Mutating a nanobody against a prophage repressor

The target is a prophage repressor, possibly just one domain of it. The site is a largely helical surface, with adjoining loops that include the end of the chain.

Target sequence: MRNLGKEELIEYLLNYAFKHGLSYILVRGEPYDPALSFKHKHKMIINTNWHNSNELPFIIGHEIGHLMLGDSGIAYWPSFSGQNSEEEEADLFSLKIIYDYSCKNGDYIQEPGTFMQSYGIPERMTAATKQLFKDNDDLI

Starting nanobody: QVQLVESGGGLVQAEGSLRLSCLVSGDISNVLFIGWYRQAPGKQREFVARILFIGSISYADSVRGRFTISKDNSKKTLYLQMGSLQPEDTAVYYCRLLSPGSYWGQGTQVTVSS

The two are predicted to dock like this:
């Protein structure tokens, strides 16, 4: 993802958060300091110095997911386990909101791998992304 | 404008069953999830069950195995089948939809007597 495109996506995500009454603090932490969500305060803390800068938009969407889904997340944890866990649902939330953004901006990427590379989608989301590209009908 | 209308609440004996319905109407697009939440007196509202856009289903630990979420797209209706009900399940149950706005129904009371 190009720097200008990444910054626009981040702005979109933060504006989405603002529109839904979520607040955020951007901090320059250490490279491995995780993002945090505080459900009762409707607040998230985002580390702008995360060691993999291409993941930053997805991390923001993940924290928004915790807050919008009503989960209480303390830290982003890449090795988190458990089916139907809060972490997995926050990941799916982030995937969907970024995918919808890509469609609104006229980025008609038809190939899941290209989309994932262009928008900083982590490899762990490969199966979900392929399914999203295969069937994008409304849930209800 | 999206509207959610719950029905099916009521008084039921412990170990009984109840089915809640949520009728969805209005302009629905880009739905991220639809689900059920509940709020017992004096407690915070809590997640019960949801269906995400990809079709995956999640349940709160306290209801897993007893409650089943389902939908009928032709009727635009979300369901929650509640079995093996206990007094701790007493709450107002809310239907919720995110698209991208967050929408809540009015709630339906479920009371489980011992």
């Amino acid at each position: 993802m190009r720097n200008l495109g990444k910054e626009e996506l981040i702005e979109y995500l933060l504006n989405y958060a603002f529109k839904h009454g979520l607040s955020y603090i951007l901090v320059r932490g250490e490279p491995y300091d995780p993002a945090l969500s505080f459900k009762h305060k409707h607040k998230m803390i985002i580390n702008t110095n995360w060691h993999n800068s291409n993941e930053l938009p997805f991390i923001i969407g993940h924290e928004i997911g915790h807050l919008m889904l009503g989960d209480s997340g303390i830290a982003y944890w890449p090795s988190f386990s458990g089916q139907n866990s809060e972490e997995e649902e926050a990941d799916l939330f982030s995937l969907k909101i970024i995918y919808d953004y890509s469609c609104k901006n006229g980025d008609y990427i038809q190939e899941p791998g290209t989309f994932m590379q262009s928008y900083g989608i982590p490899e762990r989301m490969t199966a979900a992304t392929k399914q999203l590209f295969k069937d994008n009908d409304d849930l209800i | 404008q999206v509207q959610l209308v719950e029905s099916g609440g009521g008084l039921v004996q412990a170990e009984g069953s109840l089915r809640l319905s949520c009728l969805v109407s209005g302009d629905i697009s880009n739905v991220l999830f639809i689900g059920w939440y509940r709020q017992a007196p004096g407690k915070q509202r809590e997640f019960v069950a949801r269906i995400l856009f990809i079709g995956s289903i999640s349940y709160a630990d306290s209801v897993r195995g007893r409650f089943t979420i389902s939908k009928d797209n032709s009727k635009k209706t979300l369901y929650l089948q509640m079995g093996s009900l206990q007094p701790e399940d007493t709450a107002v149950y809310y239907c919720r939809l995110l698209s991208p706005g967050s929408y809540w129904g009015q709630g339906t009371q479920v009371t489980v007597s011992s």

Every structure and every effect on binding described here comes from computer prediction rather than laboratory measurement. Each round mutates the template, meaning the best nanobody so far, and is judged against it. Numbering is sequential along each chain rather than following an antibody scheme.

1. Ile54 in CDR2 rests on target Leu92, Ala128 and Gln131, while the Pro100 backbone in CDR3 hydrogen-bonds to target Tyr16 and His20. Does Ile54Asp + Pro100Ala bind less or more avidly than the template? Prediction: less avidly, so the template stays. No reliable binding position emerges. A charge on a largely nonpolar patch may be costly, but the mutations' effects cannot be separated.

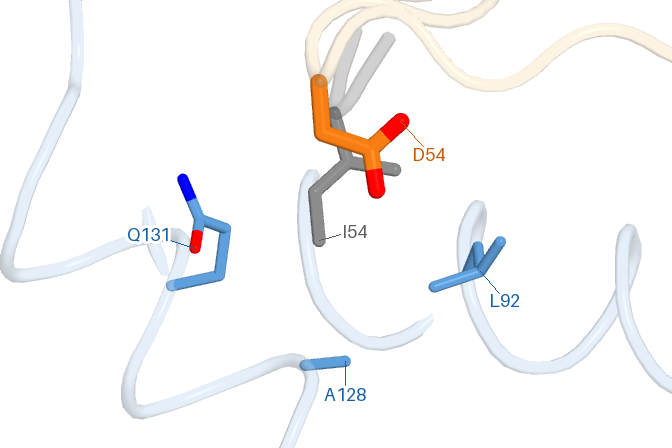
Ile54Asp, laid onto the template's pose, near target Leu92, Ala128 and Gln131, with the old side chain gray, the new one orange and target residues blue. Dashes in these pictures mark polar contacts in a single prediction; the text follows the consensus of the predictions, so the two can differ.

2. Ser102 in CDR3 only grazes target His20. Does Ser102Asp outperform the template at binding? Prediction: yes, by far, and it becomes the template. Asp102 brushes target His20 and Met68, and the binder's Ile54 gains a backbone hydrogen bond to target Gln131. Such light contacts hardly explain the gain, though a negative charge may suit the neighborhood of His20.

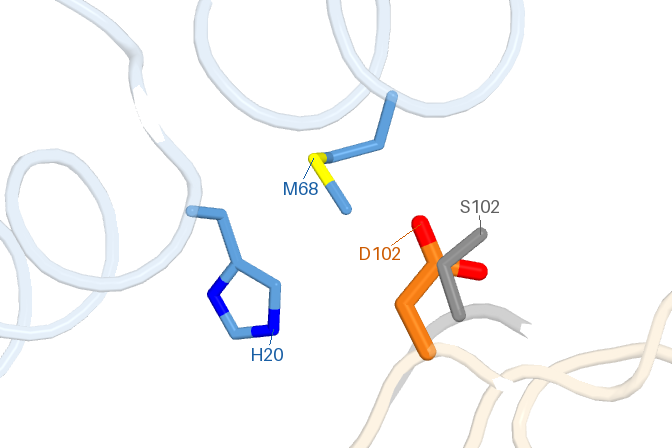
Ser102Asp beside target His20 and Met68.

3. Ser58 in CDR2 hydrogen-bonds to target Glu89, and Leu98 in CDR3 lies against target Met68 and Phe93. Could Ser58Thr + Leu98Ile cost the binder some grip? Prediction: no, the grip stays about the same, and neither mutation is kept. Thr58 retains the bond and also leans on Glu89, while Ile98 keeps both partners. Preserving the hydroxyl and the nonpolar bulk probably makes this pair tolerable.

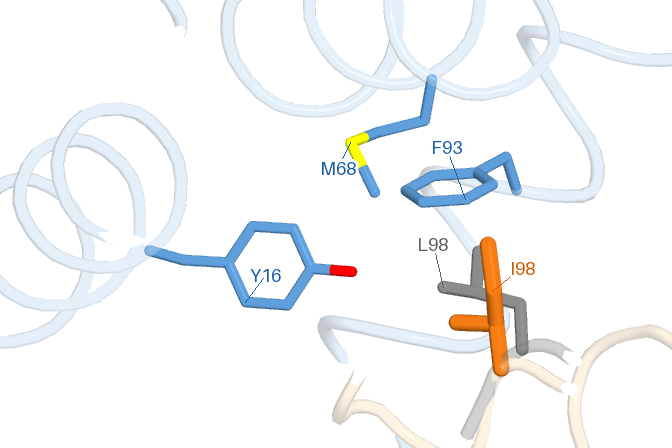
Leu98Ile with target Tyr16, Met68 and Phe93.

4. Ile34 in CDR1 contacts target Leu139 and Ile140, and Leu98 covers target Met68 and Phe93. Does Ile34Pro + Leu98Gln bind less or more avidly? Prediction: far less avidly, and the pair is dropped. The binder finds no convincing placement. Proline may distort the backbone, and glutamine brings a polar amide to a greasy surface; either could be responsible.

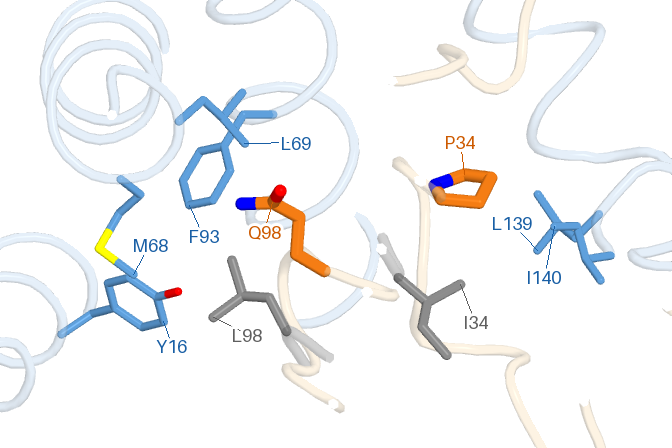
Ile34Pro + Leu98Gln with target residues including Met68, Phe93, Leu139 and Ile140.

5. Leu52 in CDR2 sits against target Glu89 and Leu92. Does Leu52Glu outperform the template? Prediction: no, it underperforms badly and is discarded. The modelled complex is too uncertain to show contacts. Glutamate likely repels Glu89 while giving up nonpolar contact.

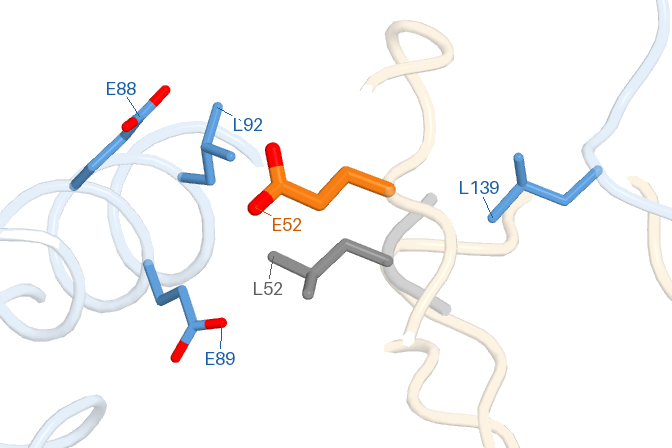
Leu52Glu near target Glu88, Glu89, Leu92 and Leu139.

6. Phe53 in CDR2 nestles among target Leu92, Lys96 and Leu132, and Leu98 meets target Met68 and Phe93. Could Phe53Arg + Leu98Gln cost some grip? Prediction: yes, the grip loosens greatly, so the template stands. No dependable pose is found. Arginine may be unwelcome among leucines and beside a lysine, but Leu98Gln, shared with round 4, could also account for the loss.

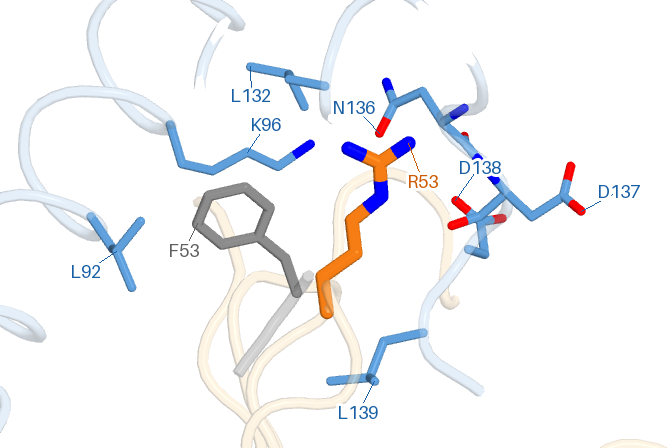
Phe53Arg, laid onto the template's pose, with target residues including Leu92, Lys96 and Leu132.

7. Ser99 in CDR3 has no steady contact with the target. Does Ser99Tyr bind less or more avidly? Prediction: less avidly, and serine stays. Tyr99 finds no steady partner either, and the pose shifts. Binder Phe47 reaches target Asp71, but CDR1 loses contacts with target Asp100 and Leu139. The bulky ring may act indirectly, by disturbing its loop.

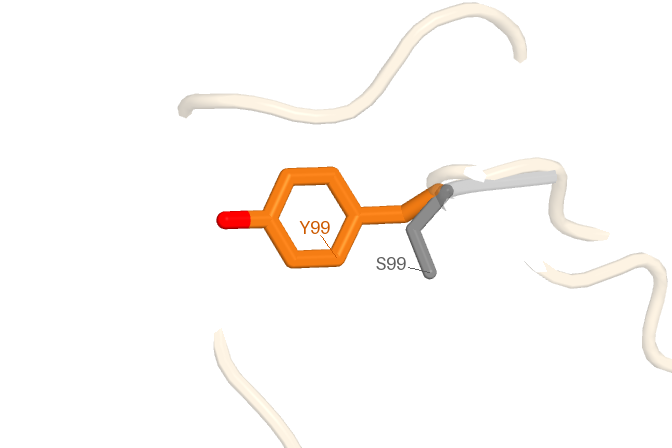
Ser99Tyr, with no target residue close enough to draw.

8. Ile54 now touches target Leu92 and Gln131, with a backbone hydrogen bond to the latter, and the Pro100 backbone bonds to target His20. Does Ile54Leu + Pro100Gln outperform the template? Prediction: yes, it outperforms, and both mutations carry forward. Leu54 rests on target Ala128 and Gln131, Gln100 just grazes target Lys19, and binder Asn30 loses target Asp100. These contacts do not explain the gain, and this round cannot divide the credit.

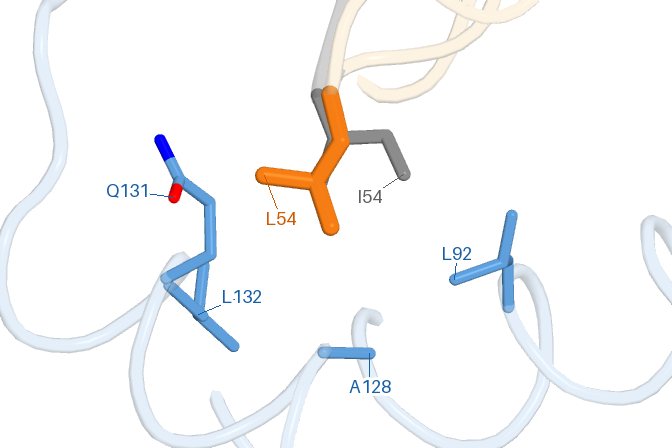
Ile54Leu with target Leu92, Ala128, Gln131 and Leu132.

9. Asp102 lightly touches target His20 and Met68. Could Asp102Arg cost some grip? Prediction: yes, the grip loosens sharply, and aspartate stays. The binder has no trustworthy pose. A long, positive side chain probably fits poorly near target Lys19 and His20, consistent with the charge preference suggested in round 2.

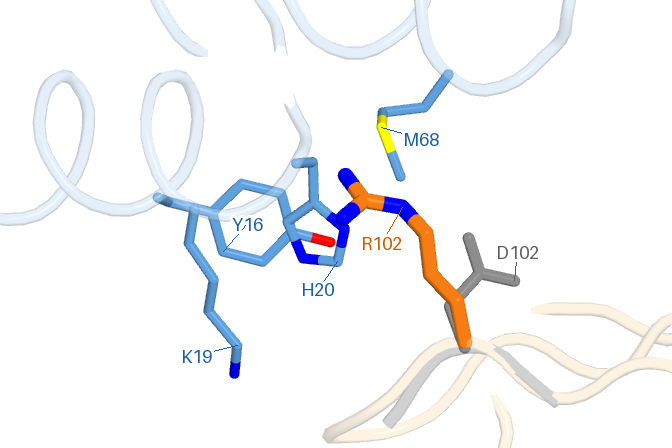
Asp102Arg, laid onto the template's pose, near target Tyr16, Lys19, His20 and Met68.

10. Phe53 contacts target Leu92, Lys96 and Leu132. Does Phe53Leu bind less or more avidly? Prediction: more avidly, making this the new template. Leu53 keeps those partners and adds target Leu95. Binder Leu32 gains target Tyr16 and Ile97, and Asn30 regains target Asp100, although some contacts with target Leu139 and Leu92 lapse elsewhere. The smaller, branched side chain probably fits this leucine-lined spot better than a flat ring.

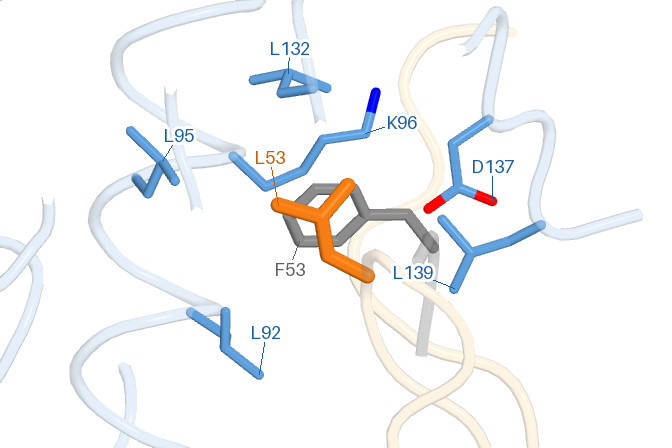
Phe53Leu with target residues including Leu92, Leu95, Lys96 and Leu132.

11. Leu53 lies among target Leu92, Leu95, Lys96 and Leu132. Does Leu53Tyr outperform the template? Prediction: no, it underperforms, and leucine stays. Tyr53 hydrogen-bonds to the Leu92 backbone but misses Leu95. Binder Ile34 and Ile51 recover target Leu139, while CDR1 loses target Asp100, Tyr16 and Met68. As with phenylalanine, a ring seems to seat the binder less well, even with the added bond.

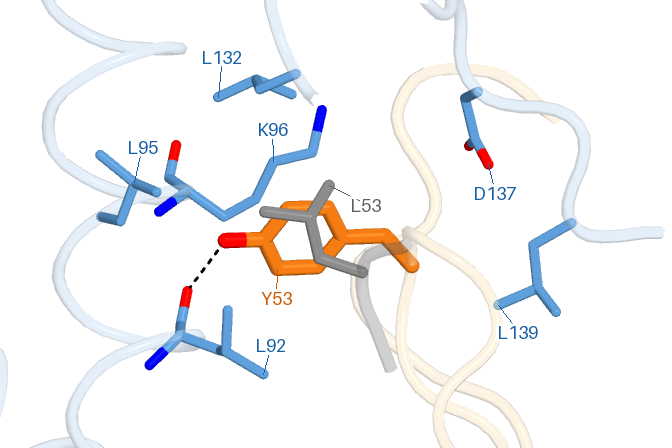
Leu53Tyr with target residues including Leu92, Leu95, Lys96 and Leu132.

12. In the current template, Gln100 hydrogen-bonds to target Tyr12 and, through its backbone, to target Lys19 and His20. Could Gln100Pro cost some grip? Prediction: yes, the grip loosens greatly, so glutamine stays. Pro100 trades those bonds for contact and a backbone bond with target Tyr16, which binder Ser99 lets go. This reversal shows that glutamine matters in this template, probably because proline lacks both its polar reach and a backbone NH.

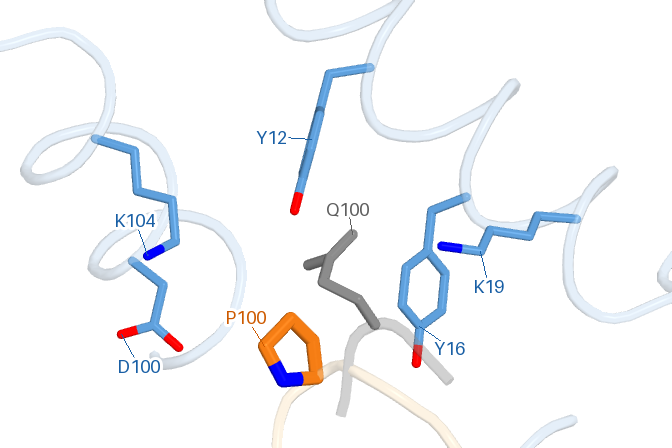
Gln100Pro with target residues including Tyr12, Tyr16 and Lys19.

13. Asp102 sits at the fringe of the interface, skimming target His20 and Met68. Does Asp102Thr bind less or more avidly? Prediction: far less avidly, and it is set aside. No credible pose results. Neutral serine and threonine and positive arginine all trail aspartate, which suggests that the negative charge is what counts.

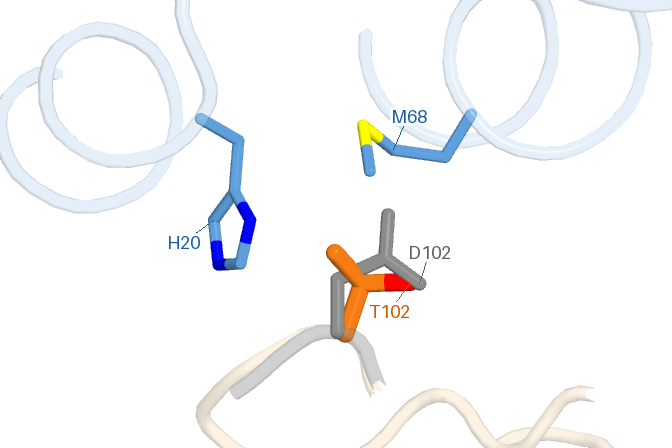
Asp102Thr, laid onto the template's pose, beside target His20 and Met68.

14. Phe33 in CDR1 presses against target Met68, Leu69 and Phe93. Does Phe33Arg outperform the template? Prediction: no, it falls far short, and phenylalanine stays. The binder's placement becomes uncertain. Burying a charge in this hydrophobic cluster, while losing the ring, is the likely cost.

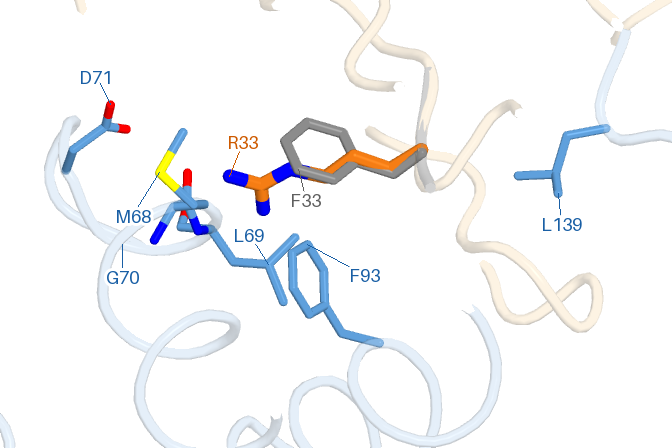
Phe33Arg, laid onto the template's pose, with target residues including Met68, Leu69 and Phe93.

15. Tyr59 in CDR2 makes no lasting target contact. Could Tyr59Met cost some grip? Prediction: no, the grip is much as before, and the template is unchanged. Met59 also stays clear of the target, which probably explains the indifference.

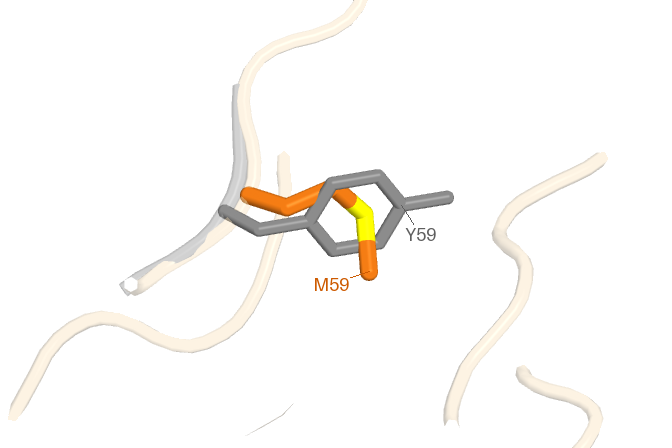
Tyr59Met, with no target residue within drawing range.

16. The Ser99 backbone now hydrogen-bonds to target Tyr16. Does Ser99Ile bind less or more avidly? Prediction: far less avidly, so serine remains. Ile99 keeps the bond, but binder Phe33 loses target Met68. That alone hardly explains so large a drop. Together with round 7, it suggests that the loop needs a small residue here.

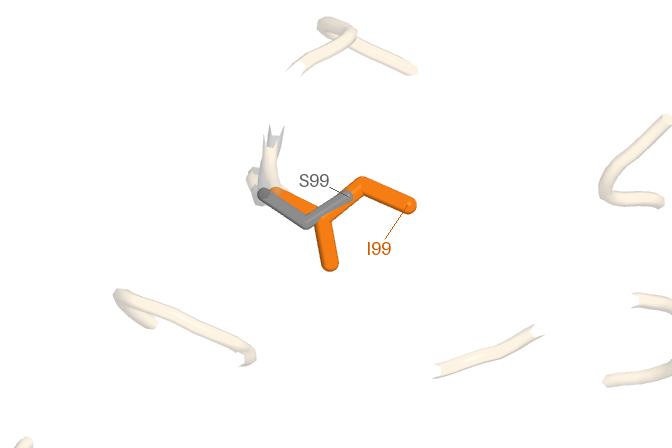
Ser99Ile, with no target residue near enough to show.

17. Gly101 in CDR3 makes only glancing contact with target Lys19 and His20. Does Gly101Ser outperform the template? Prediction: no, they perform about alike, and glycine is retained. Ser101 hydrogen-bonds to Lys19, but a bond at the edge may gain little over bonding to water.

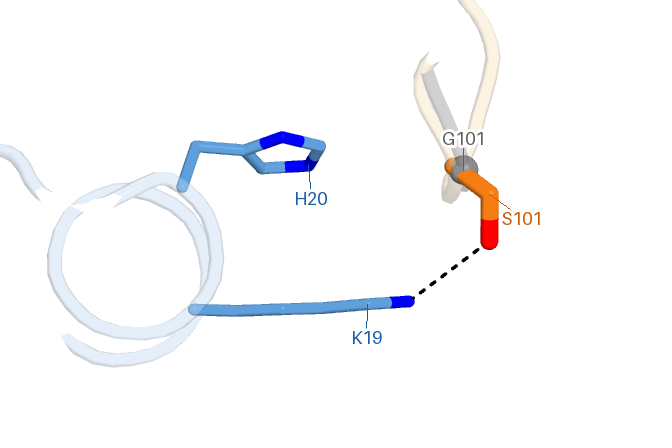
Gly101Ser beside target Lys19 and His20.

The best design is the template from round 10, carrying Phe53Leu + Ile54Leu + Pro100Gln + Ser102Asp. It is predicted to bind far better than the starting nanobody, with a confidently modelled interface.

Final nanobody: QVQLVESGGGLVQAEGSLRLSCLVSGDISNVLFIGWYRQAPGKQREFVARILLLGSISYADSVRGRFTISKDNSKKTLYLQMGSLQPEDTAVYYCRLLSQGDYWGQGTQVTVSS

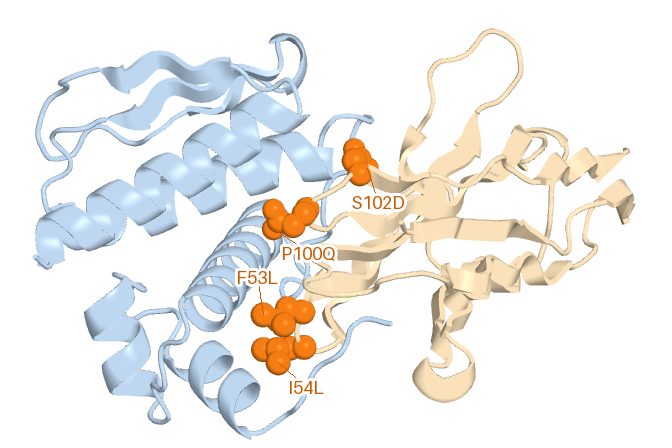
The whole final complex, with the target pale blue, the binder pale orange and side chains that differ from the start as orange spheres.

The predictions favor a hydrophobic core for this interface. Binder Phe33 and nonpolar Leu98 cover target Met68 and Phe93, with Leu32 alongside and Leu52 against target Leu69 and Glu89. At binder position 53, leucine suits the target's Leu92, Leu95 and Leu132 better than either aromatic residue tried. Leu54 continues this surface toward target Ala128 and Gln131, though its benefit is never isolated.

Around that core, the predictions favor glutamine at binder position 100, reaching target Tyr12, a negative aspartate at 102 near target His20, and a small serine at 99. Binder Arg50 and Ser58 give target Glu89 a salt bridge and a hydrogen bond, though neither is tested alone. Positions 59 and 101 tolerate the mutations tried.

The predictions argue against arginine at binder position 33, glutamate at 52, bulk at 99, a return to proline at 100 and loss of the acid at 102. Pro34, Arg53, Asp54, Gln98 and Ala100 are also suspect, but appear only in pairs. An extra hydrogen bond, as at 53 or 101, does not by itself improve predicted binding.